# Side-chain replacements in a nanobody against a PadR-family protein

The starting design was a 117-residue nanobody that laid its CDR loops and part of its framework across a strand, a helix and adjoining loops of its target, a bacterial transcription regulator PadR N-terminal domain-containing protein. All structures and outcomes here were predicted by computation, and none was measured.

Target sequence: MAPPERERSPLAHMRRGLIEFCVLTLLSGRDRYAVELVQVLARHDLIAGEGTIYPLLSRLRKQGLVTTAWQESQTGPPRRYYGLTSDGVGALARFSSDWAALSGSVDEIIRGKGDIA

Starting nanobody: QVQLVESGGGLVQAGDSLRLSCAASGRTSDIGSMGWFRQAPGKERERVASIFLNSGSTDYADSVKGRFTISRDNAKRTLYLQMNTLKPEDTAVYYCAAEAKGGGEYWGQGTQVTVSS

A model of the two together, with the target as the first chain:
């Protein structure tokens, strides 16, 4: 029985490196619960479940890219929201620029791979 | 290190308004979120209101919605809580709190608000 394809594929390392910035992007529009982040990322096959998101959020918080605030709920336990800091906005802007350059270069090489023979 | 100092508490009558201030000093760069909490004698501390400083997103405890407004002045590094239509149940020590870069949490020493009937 083969392991999950996400964990074995050449793309697995790329996904891990990109998930951080996907989280920053999702937070750039509004604050969110961790479960919302999991739902969106899992829908795009970027994570398998919650086990990935909490270490990531902890790392981003320690780096100063995200911050938290409590929100009390009358129908369940208090839930913690995550929001983007100004440093997080800056990191996202730098990533977006770098991604555009990188993806463009990779696409050019892929389109031209027959030229080298 | 961040220091938070609350002011503006006092004794007021039911129905009155009061504005609390929280001055932040020290290494205040990159505070990501702030909030107001309160604790009445013999009760657990509860969140009153919070704000994400980058997005401006706010949230309030149900008991104060429509009566209290959290806001800030970035130029002065001051957080405010406007408290309208005060009730005896609002009597408590009010604390300012902040989360800074790296996840550090800072608290003020509190200011007493007493609402007499």
């Amino acid at each position: 029985m083969a392991p999950p394809e996400r964990e074995r594929s050449p793309l697995a390392h790329m996904r891990r490196g990109l998930i951080e910035f996907c989280v920053l992007t999702l937070l750039s529009g509004r604050d969110r619960y961790a479960v919302e982040l999991v739902q969106v990322l899992a829908r795009h096959d970027l994570i398998a479940g919650e086990g990935t998101i909490y270490p990531l959020l902890s790392r981003l918080r320690k780096q100063g890219l995200v911050t938290t605030a409590w929100q009390e709920s009358q129908t369940g336990p208090p839930r913690r929201y995550y929001g983007l800091t100004s440093d997080g906005v800056g990191a996202l802007a730098r990533f977006s620029s770098d991604w555009a350059a990188l993806s463009g270069s990779v696409d050019e090489i892929i389109r031209g791979k027959g030229d080298i023979a | 290190q961040v220091q938070l100092v609350e002011s503006g508490g006092g004794l007021v009558q039911a129905g009155d308004s009061l504005r609390l201030s929280c001055a932040a000093s020290g290494r205040t760069s990159d505070i990501g979120s702030m909030g107001w909490f309160r604790q009445a004698p013999g009760k657990e501390r509860e969140r009153v209101a919070s704000i994400f400083l980058n997005s401006g997103s706010t949230d309030y405890a149900d008991s104060v919605k429509g009566r209290f407004t959290i806001s800030r002045d970035n130029a002065k590094r001051t957080l405010y809580l406007q408290m309208n239509t005060l009730k005896p149940e609002d009597t408590a020590v009010y604390y300012c709190a902040a989360e800074a870069k790296g996840g550090g949490e800072y608290w003020g020493q509190g200011t007493q608000v007493t609402v007499s009937s």

Numbering is sequential along each chain and follows no antibody scheme. The binder's Phe52, in CDR2, rested on a target patch comprising Asp31, Thr67 to Ala69 and Tyr81 to Gly83. Ser33 in CDR1 hydrogen-bonded to the target's Thr68 backbone. From CDR3, Glu99 bonded to the target's Arg61, Thr67 and Thr68, and Lys101 paired with its Asp87. Framework Arg47 lay along the target's loop from Trp70 to Glu72. This design was the first baseline, the best so far, on which each trial was built and against which it was judged.

## Trial 1: Asp30Leu/Glu99Asp

Asp30Leu/Glu99Asp came out behind in the prediction, with no reliable placement on the target. The binder's Asp30 had no steady contact, but Glu99 had held a salt bridge to the target's Arg61 and hydrogen bonds to Thr67 and Thr68. The shorter aspartate may not have reached these partners, though the leucine could also have contributed.

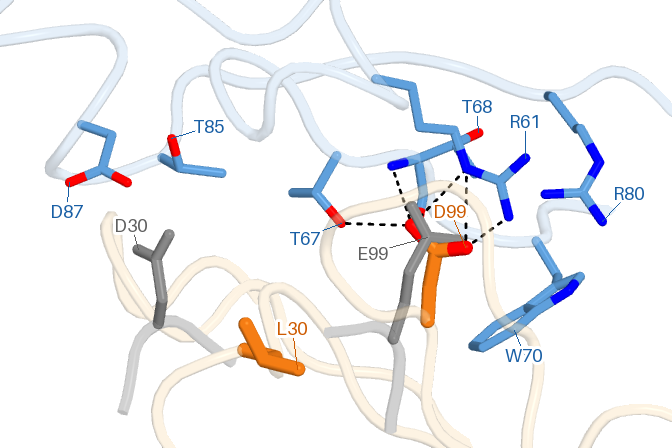
Asp30Leu/Glu99Asp near target Arg61, Thr67 and Thr68, with old side chains gray, new ones orange and target residues blue. Each close-up shows one of several predicted models, with close polar atoms joined by dashes; the text counts only contacts that most of the models share.

## Trial 2: Phe52Tyr/Gly102Ser

Phe52Tyr/Gly102Ser was predicted to diminish binding sharply, and the binding mode became uncertain. Tyrosine added a hydroxyl to a ring already surrounded by target residues. Serine may have restricted the backbone at binder position 102, which had hydrogen-bonded to the target's Arg61 backbone. Either could have been responsible.

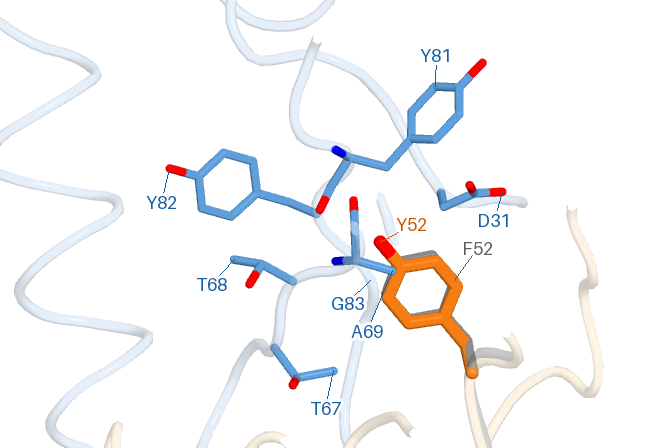
Phe52Tyr, laid onto the earlier pose, among target Asp31, Thr67 to Ala69 and Tyr81 to Gly83.

## Trial 3: Ser33Ala/Gly103Arg

The prediction put Ser33Ala/Gly103Arg far behind, without a dependable complex. Alanine removed the hydroxyl that had bonded to the target's Thr68 backbone. Arginine brought positive charge to a CDR3 position that grazed the target's Arg61, so repulsion was also plausible.

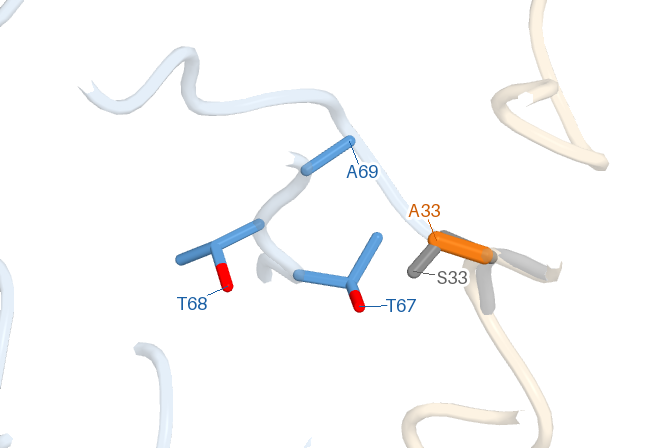
Ser33Ala, overlaid on the earlier pose, beside target Thr67, Thr68 and Ala69.

## Trial 4: Phe52Ser/Gly103Arg

Phe52Ser/Gly103Arg also came out far behind in the prediction and could not be docked with confidence. Serine was probably too small to cover the target patch beneath the binder's Phe52. Because Arg103 was present in this trial and the previous one, neither loss could be assigned to its partner replacement.

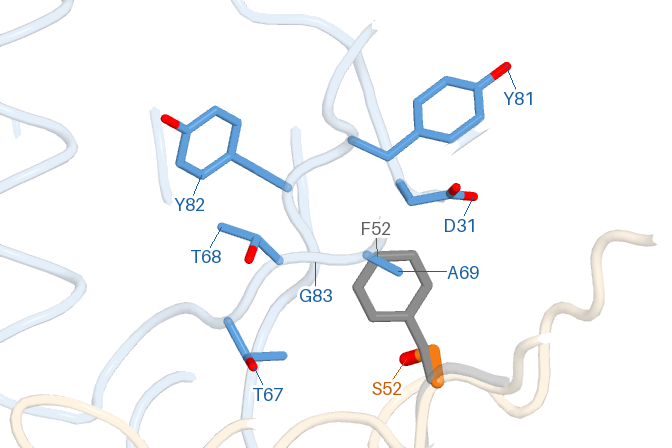
Phe52Ser, placed on the earlier pose, facing target Thr67 to Ala69, Tyr81 and Tyr82.

## Trial 5: Ser50Ala/Gly103Val

Ser50Ala/Gly103Val was predicted to diminish binding, leaving the nanobody's position unresolved. Ser50, in CDR2, had only brushed the target's Ala69 and Trp70, and Gly103 its Arg61, so the contacts explained little. A β-branched valine may have suited the CDR3 backbone poorly.

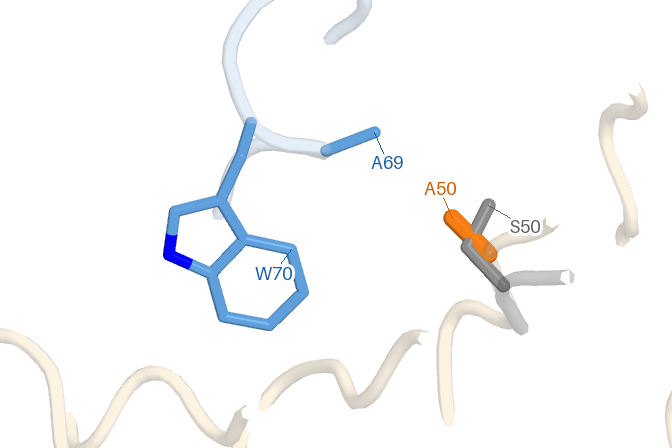
Ser50Ala next to target Ala69 and Trp70.

## Trial 6: Ser50Met/Glu99Trp

With Ser50Met/Glu99Trp, the design fell behind in the prediction and had no well-defined orientation. Tryptophan could not reproduce the binder glutamate's bonding to the target's Arg61 and threonines, while methionine added bulk near its Ala69 and Trp70. Lost bonds and crowding were both possible causes.

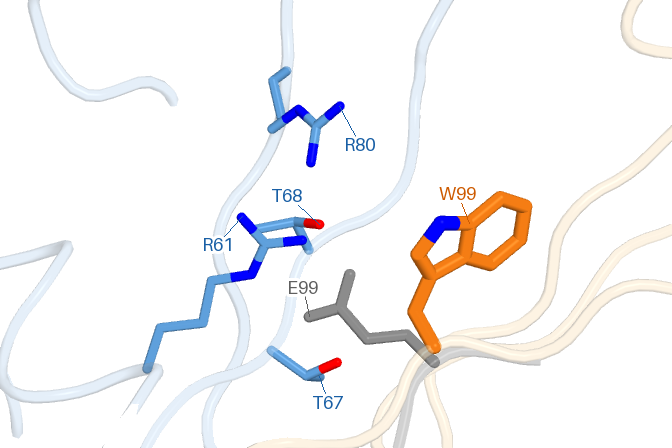
Glu99Trp, laid onto the earlier pose, near target Arg61, Thr67 and Thr68.

## Trial 7: Gly32Tyr

Gly32Tyr alone was predicted to diminish binding greatly, and no trustworthy complex emerged. This CDR1 glycine had made only glancing contact with the target's Thr67 and Thr85. There may have been no room for a ring, or the loop may have needed a conformation that favors glycine.

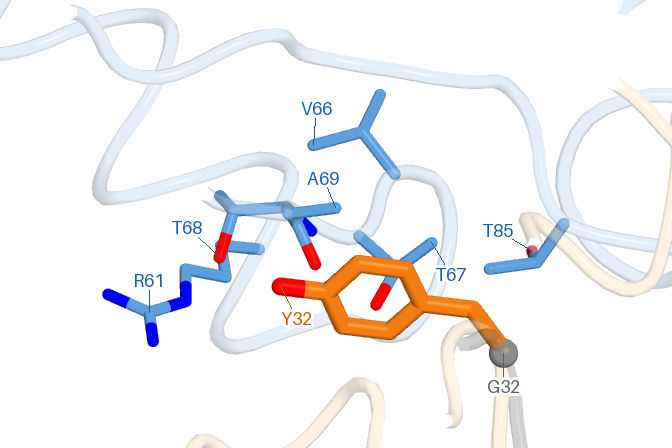
Gly32Tyr, superposed on the earlier pose, near target Thr67 and Thr85.

## Trial 8: Asp30Glu/Asp59Glu

Asp30Glu/Asp59Glu came out behind in the prediction, its placement in doubt. Both replacements lengthened a side chain while keeping its charge. The binder's Asp30 had no lasting partner and Asp59 merely skimmed the target's Gln71, so the contacts offered no clear explanation.

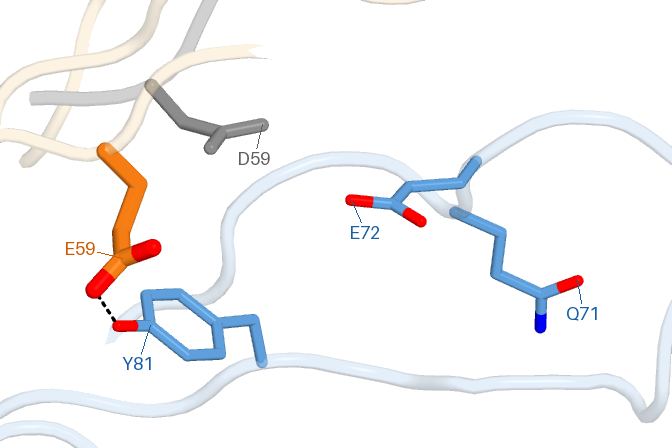
Asp59Glu near target Gln71, Glu72 and Tyr81.

## Trial 9: Ser50Ala/Asp59Tyr

Ser50Ala/Asp59Tyr came out ahead in the prediction and became the baseline. Where the binder's Asp59 had hardly engaged the target, Tyr59 hydrogen-bonded to the target's Asp31 and packed against both it and Tyr81. Ala50 remained as lightly involved as the serine, and the binder's Arg47 lost its backbone hydrogen bond to the target's Glu72.

Exchanging a carboxylate for a hydrogen-bond donor on an aromatic ring made sense beside an acid and a tyrosine. The new contacts pointed to Tyr59, although it was not tested alone.

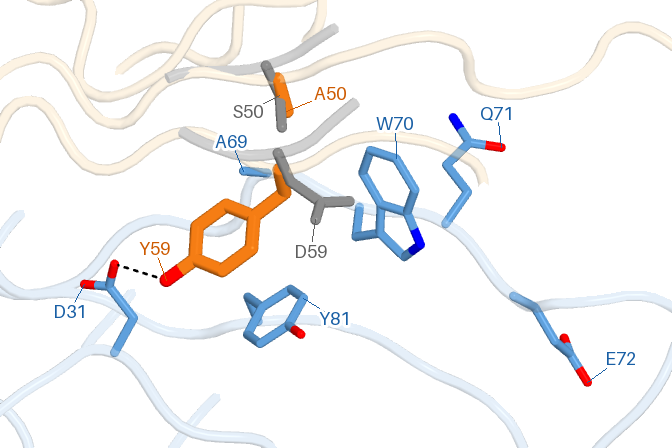
Ser50Ala/Asp59Tyr with target Asp31, Ala69, Trp70 and Tyr81.

## Trial 10: Phe52Met/Gly103Trp

Phe52Met/Gly103Trp was predicted to boost binding greatly, and both replacements joined the baseline. Met52 kept the phenylalanine's target contacts except Gly83. Trp103 lay against the target helix at Ser58, Arg61 and Lys62, a surface the glycine had scarcely used. The binder's Gly102 shifted its backbone hydrogen bond from the target's Arg61 to Lys62, while binder Ser33 and Tyr59 gained packing on target Thr67 and Ala69, respectively.

An indole can cover the aliphatic stems of arginine and lysine, and flexible methionine may have let CDR2 settle more closely. Their separate shares remained unknown.

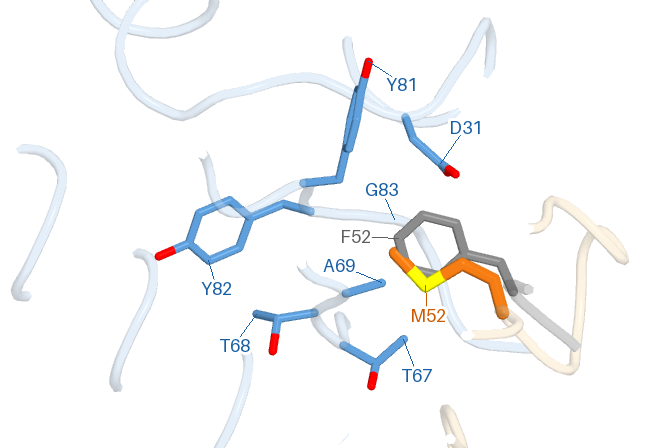
Phe52Met among target Asp31, Thr67 to Ala69 and Tyr81 to Gly83.

## Trial 11: Ser57Pro/Trp103Tyr

Ser57Pro/Trp103Tyr landed far behind in the prediction, with no convincing binding mode. Proline removed the CDR2 hydroxyl that had bonded to the target's Asp31 and constrained the backbone. Tyrosine offered the target helix a smaller ring than tryptophan had. Both sides of the interface may have suffered.

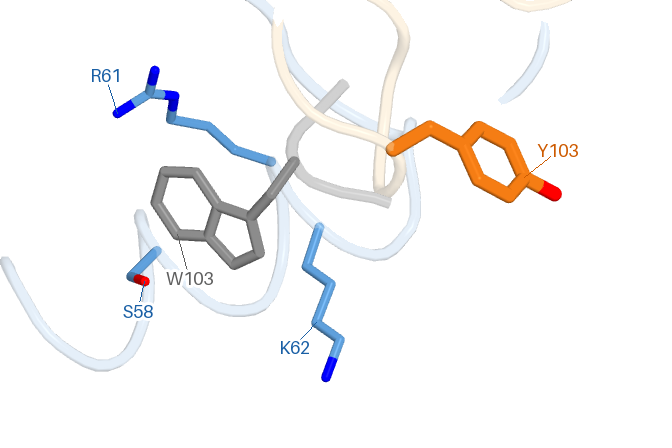
Trp103Tyr, laid onto the earlier pose, against target Ser58, Arg61 and Lys62.

## Trial 12: Ala50Tyr

Ala50Tyr was predicted to diminish binding severely. The complex was still defined: Tyr50 packed on the target's Trp70 as well as the Ala69 that alanine had touched, and the binder's Lys101 regained a salt bridge to the target's Asp87. These added contacts did not explain the loss. The large ring may have been accommodated only with strain.

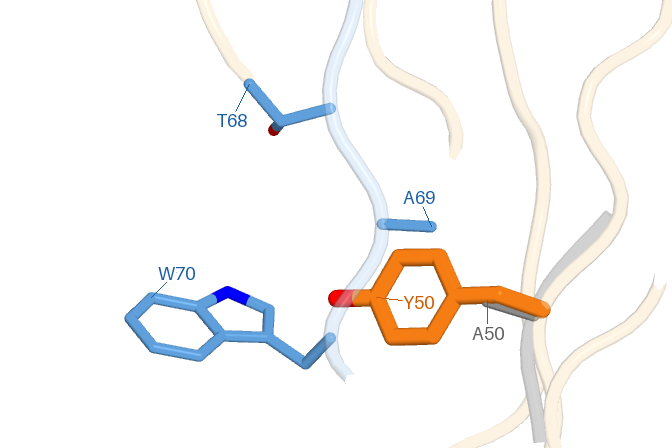
Ala50Tyr beside target Thr68, Ala69 and Trp70.

## Trial 13: Glu99Gln

Glu99Gln was predicted to boost binding and was carried into the baseline. Glutamine gave up the salt bridge to the target's Arg61 and the hydrogen bonds to Thr67 and the Thr68 backbone. It hydrogen-bonded to Arg61 and Thr68 and newly packed on Trp70. The binder's Ala50 also gained packing on the target's Trp70, while Arg47 traded its packing there for contact with Glu72 and a hydrogen bond to the Ala69 backbone.

A neutral amide keeps glutamate's reach, can both donate and accept hydrogen bonds, and costs less to bury. That may have outweighed the lost charge pair.

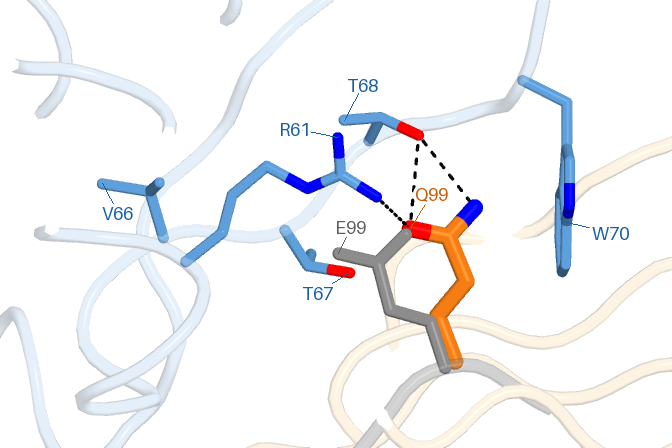
Glu99Gln among target Arg61, Thr67, Thr68 and Trp70.

## Trial 14: Ser33Pro/Ala50Leu

In the prediction, Ser33Pro/Ala50Leu trailed far behind and lacked a settled placement. The binder's Ser33 had been hydrogen-bonding to the target's Thr67 and Thr68 backbone, which proline's side chain could not do. Leucine may also have crowded the target's Ala69 and Trp70, where alanine already made contact.

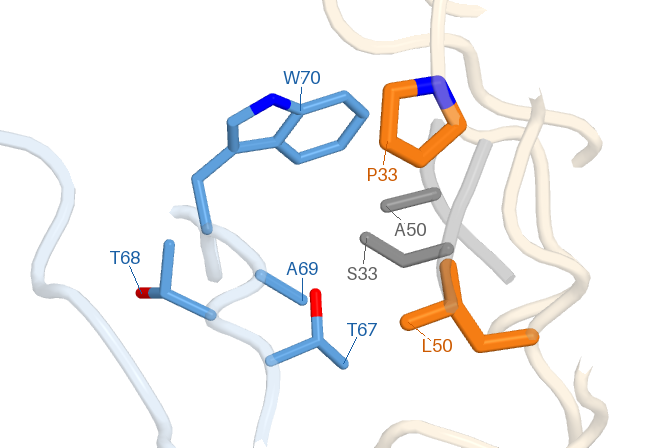
Ser33Pro/Ala50Leu along target Thr67 to Trp70.

## Trial 15: Gly32Ala

Gly32Ala came out far behind in the prediction, and the docking became unreliable. Only a methyl group had been added, at a binder position in slight contact with the target's Thr67 and Thr85. Together with the tyrosine result, this suggested a need for glycine itself, whether for close approach or for backbone geometry.

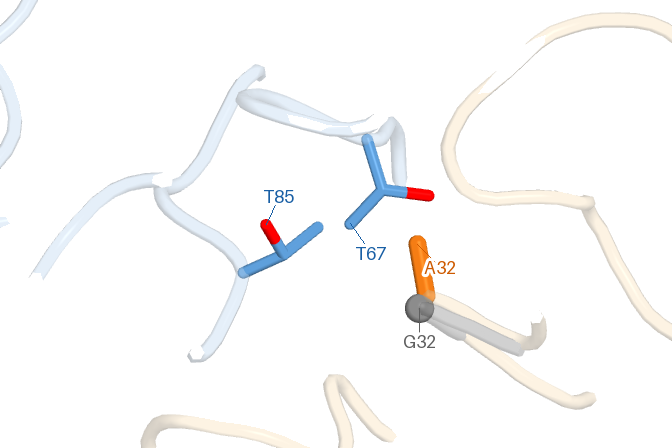
Gly32Ala, overlaid on the earlier pose, near target Thr67 and Thr85.

## Trial 16: Gly35Leu/Ala98Ile

A steep drop in binding was predicted for Gly35Leu/Ala98Ile, with no credible arrangement of the two chains. Both small binder residues had lain at the edge of contact with the target's Trp70. Branched side chains may have taken the space its indole needed, or disturbed the nanobody's own packing.

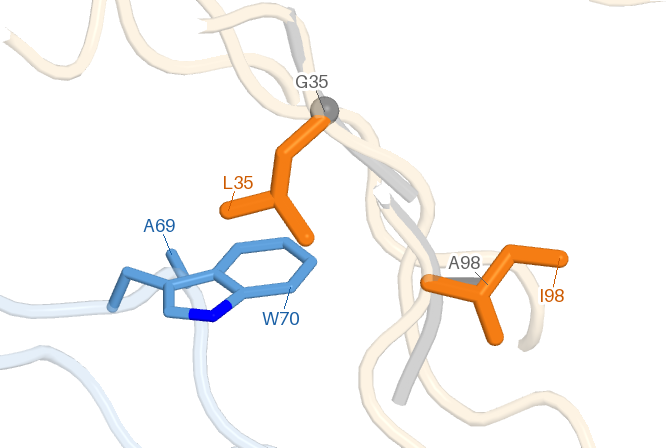
Gly35Leu/Ala98Ile, placed on the earlier pose, by target Ala69 and Trp70.

## Trial 17: Lys101Phe

Lys101Phe was predicted to diminish binding heavily, leaving the complex ill-defined. In this baseline the CDR3 lysine only skirted the target's Arg61 to Gly64, so no firm contact accounted for the loss. A rigid, hydrophobic ring may have suited this polar edge poorly, and it removed a charge that had earlier paired with the target's Asp87.

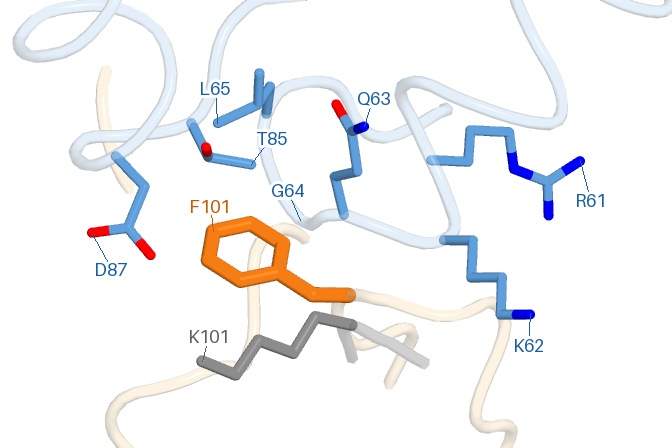
Lys101Phe, laid onto the earlier pose, near target Arg61 to Gly64 and Asp87.

## Trial 18: Gly32Arg/Lys101Arg

Gly32Arg/Lys101Arg finished far behind in the prediction, again without a secure placement. Arg101 preserved the binder's charge near the end of the target helix, but Arg32 put a long side chain where even alanine had been poorly tolerated. Losing the glycine was probably enough, so little could be learned about Arg101.

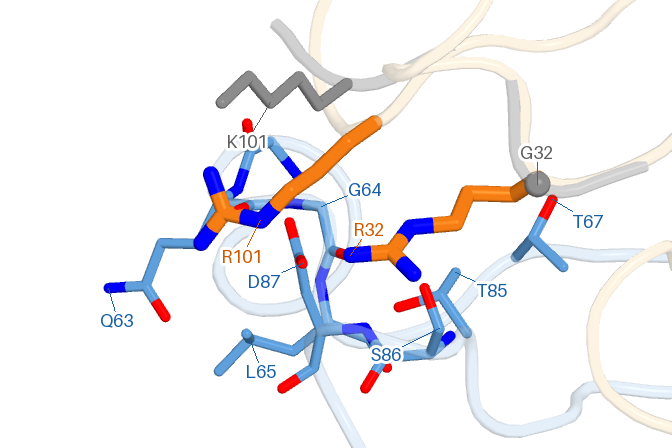
Gly32Arg/Lys101Arg, superposed on the earlier pose, near target Lys62 to Gly64, Thr67, Thr85 and Asp87.

## Trial 19: Ser55Lys/Tyr59Lys

Ser55Lys/Tyr59Lys was predicted to diminish binding markedly, and its orientation was uncertain. Both CDR2 positions lay near the target's Asp31, yet opposite charge did not suffice. Ser55 had been only a marginal neighbor, whereas Tyr59 had hydrogen-bonded to that aspartate and packed on the target's Ala69 and Tyr81. Loss of the ring seemed the likelier cause, though it was not isolated.

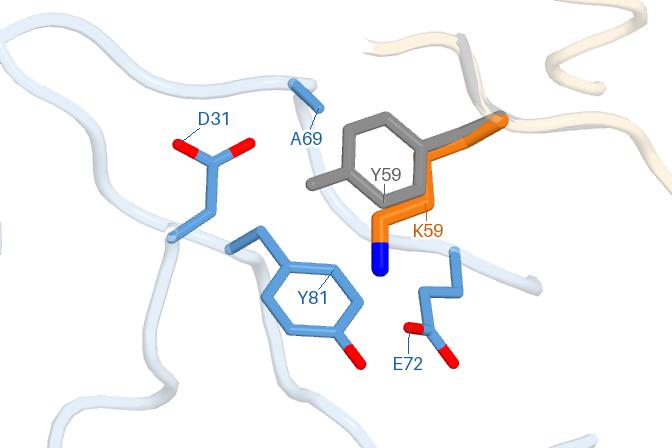
Tyr59Lys, laid onto the earlier pose, near target Asp31, Ala69 and Tyr81.

## The final design

The best design overall was that of trial 13, carrying Ser50Ala/Phe52Met/Asp59Tyr/Glu99Gln/Gly103Trp. It came out far ahead of the start in the prediction, with a confidently modelled interface.

Final nanobody: QVQLVESGGGLVQAGDSLRLSCAASGRTSDIGSMGWFRQAPGKERERVAAIMLNSGSTYYADSVKGRFTISRDNAKRTLYLQMNTLKPEDTAVYYCAAQAKGWGEYWGQGTQVTVSS

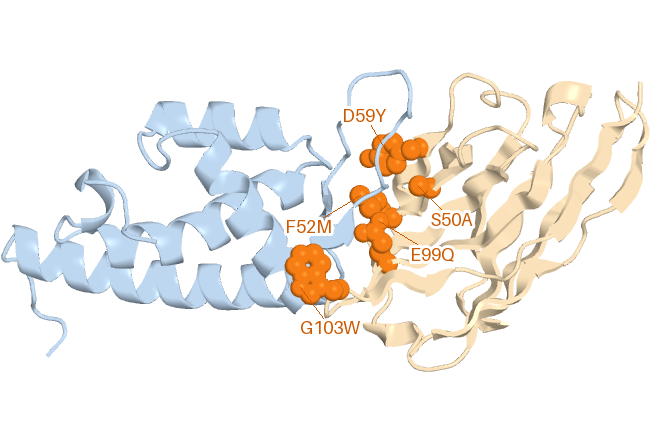
The final complex, with the target pale blue, the binder pale orange and side chains differing from the start as orange spheres.

## What this target wants from a binder

The predictions favored broad packing at three binder positions: hydrophobic Met52 over the target's Thr67 to Ala69, Tyr81 and Tyr82; aromatic, hydrogen-bonding Tyr59 against its Asp31 and Tyr81; and large, flat Trp103 on its helix at Ser58 and Lys62. All three arrived in paired replacements, so their individual contributions were inferred.

Between these, the favored design used neutral polar groups. The binder's Gln99 bonded to the target's Arg61 and Thr68 and, as a single replacement, outperformed glutamate. Small hydroxyls at binder Ser33 and Ser57 served the target's threonine strand and Asp31, respectively, and Gly102 met its Lys62 backbone. The target's Trp70 was cradled by the binder's Phe37, Ala50, Ala97 and Gln99, with hydrogen bonds from Glu105 and Arg47.

The clearest things to avoid in the predictions were a side chain at binder position 32, tyrosine at 50 and phenylalanine in place of Lys101. Paired trials also cautioned against bulk at 35 and 98, proline at 33 or 57, and arginine at 103. A lightly touching position was not necessarily free space: the predictions favored adding rings at 59 and 103 while keeping Gly32 and the residues closest to the target's Trp70, at 35, 50 and 98, small.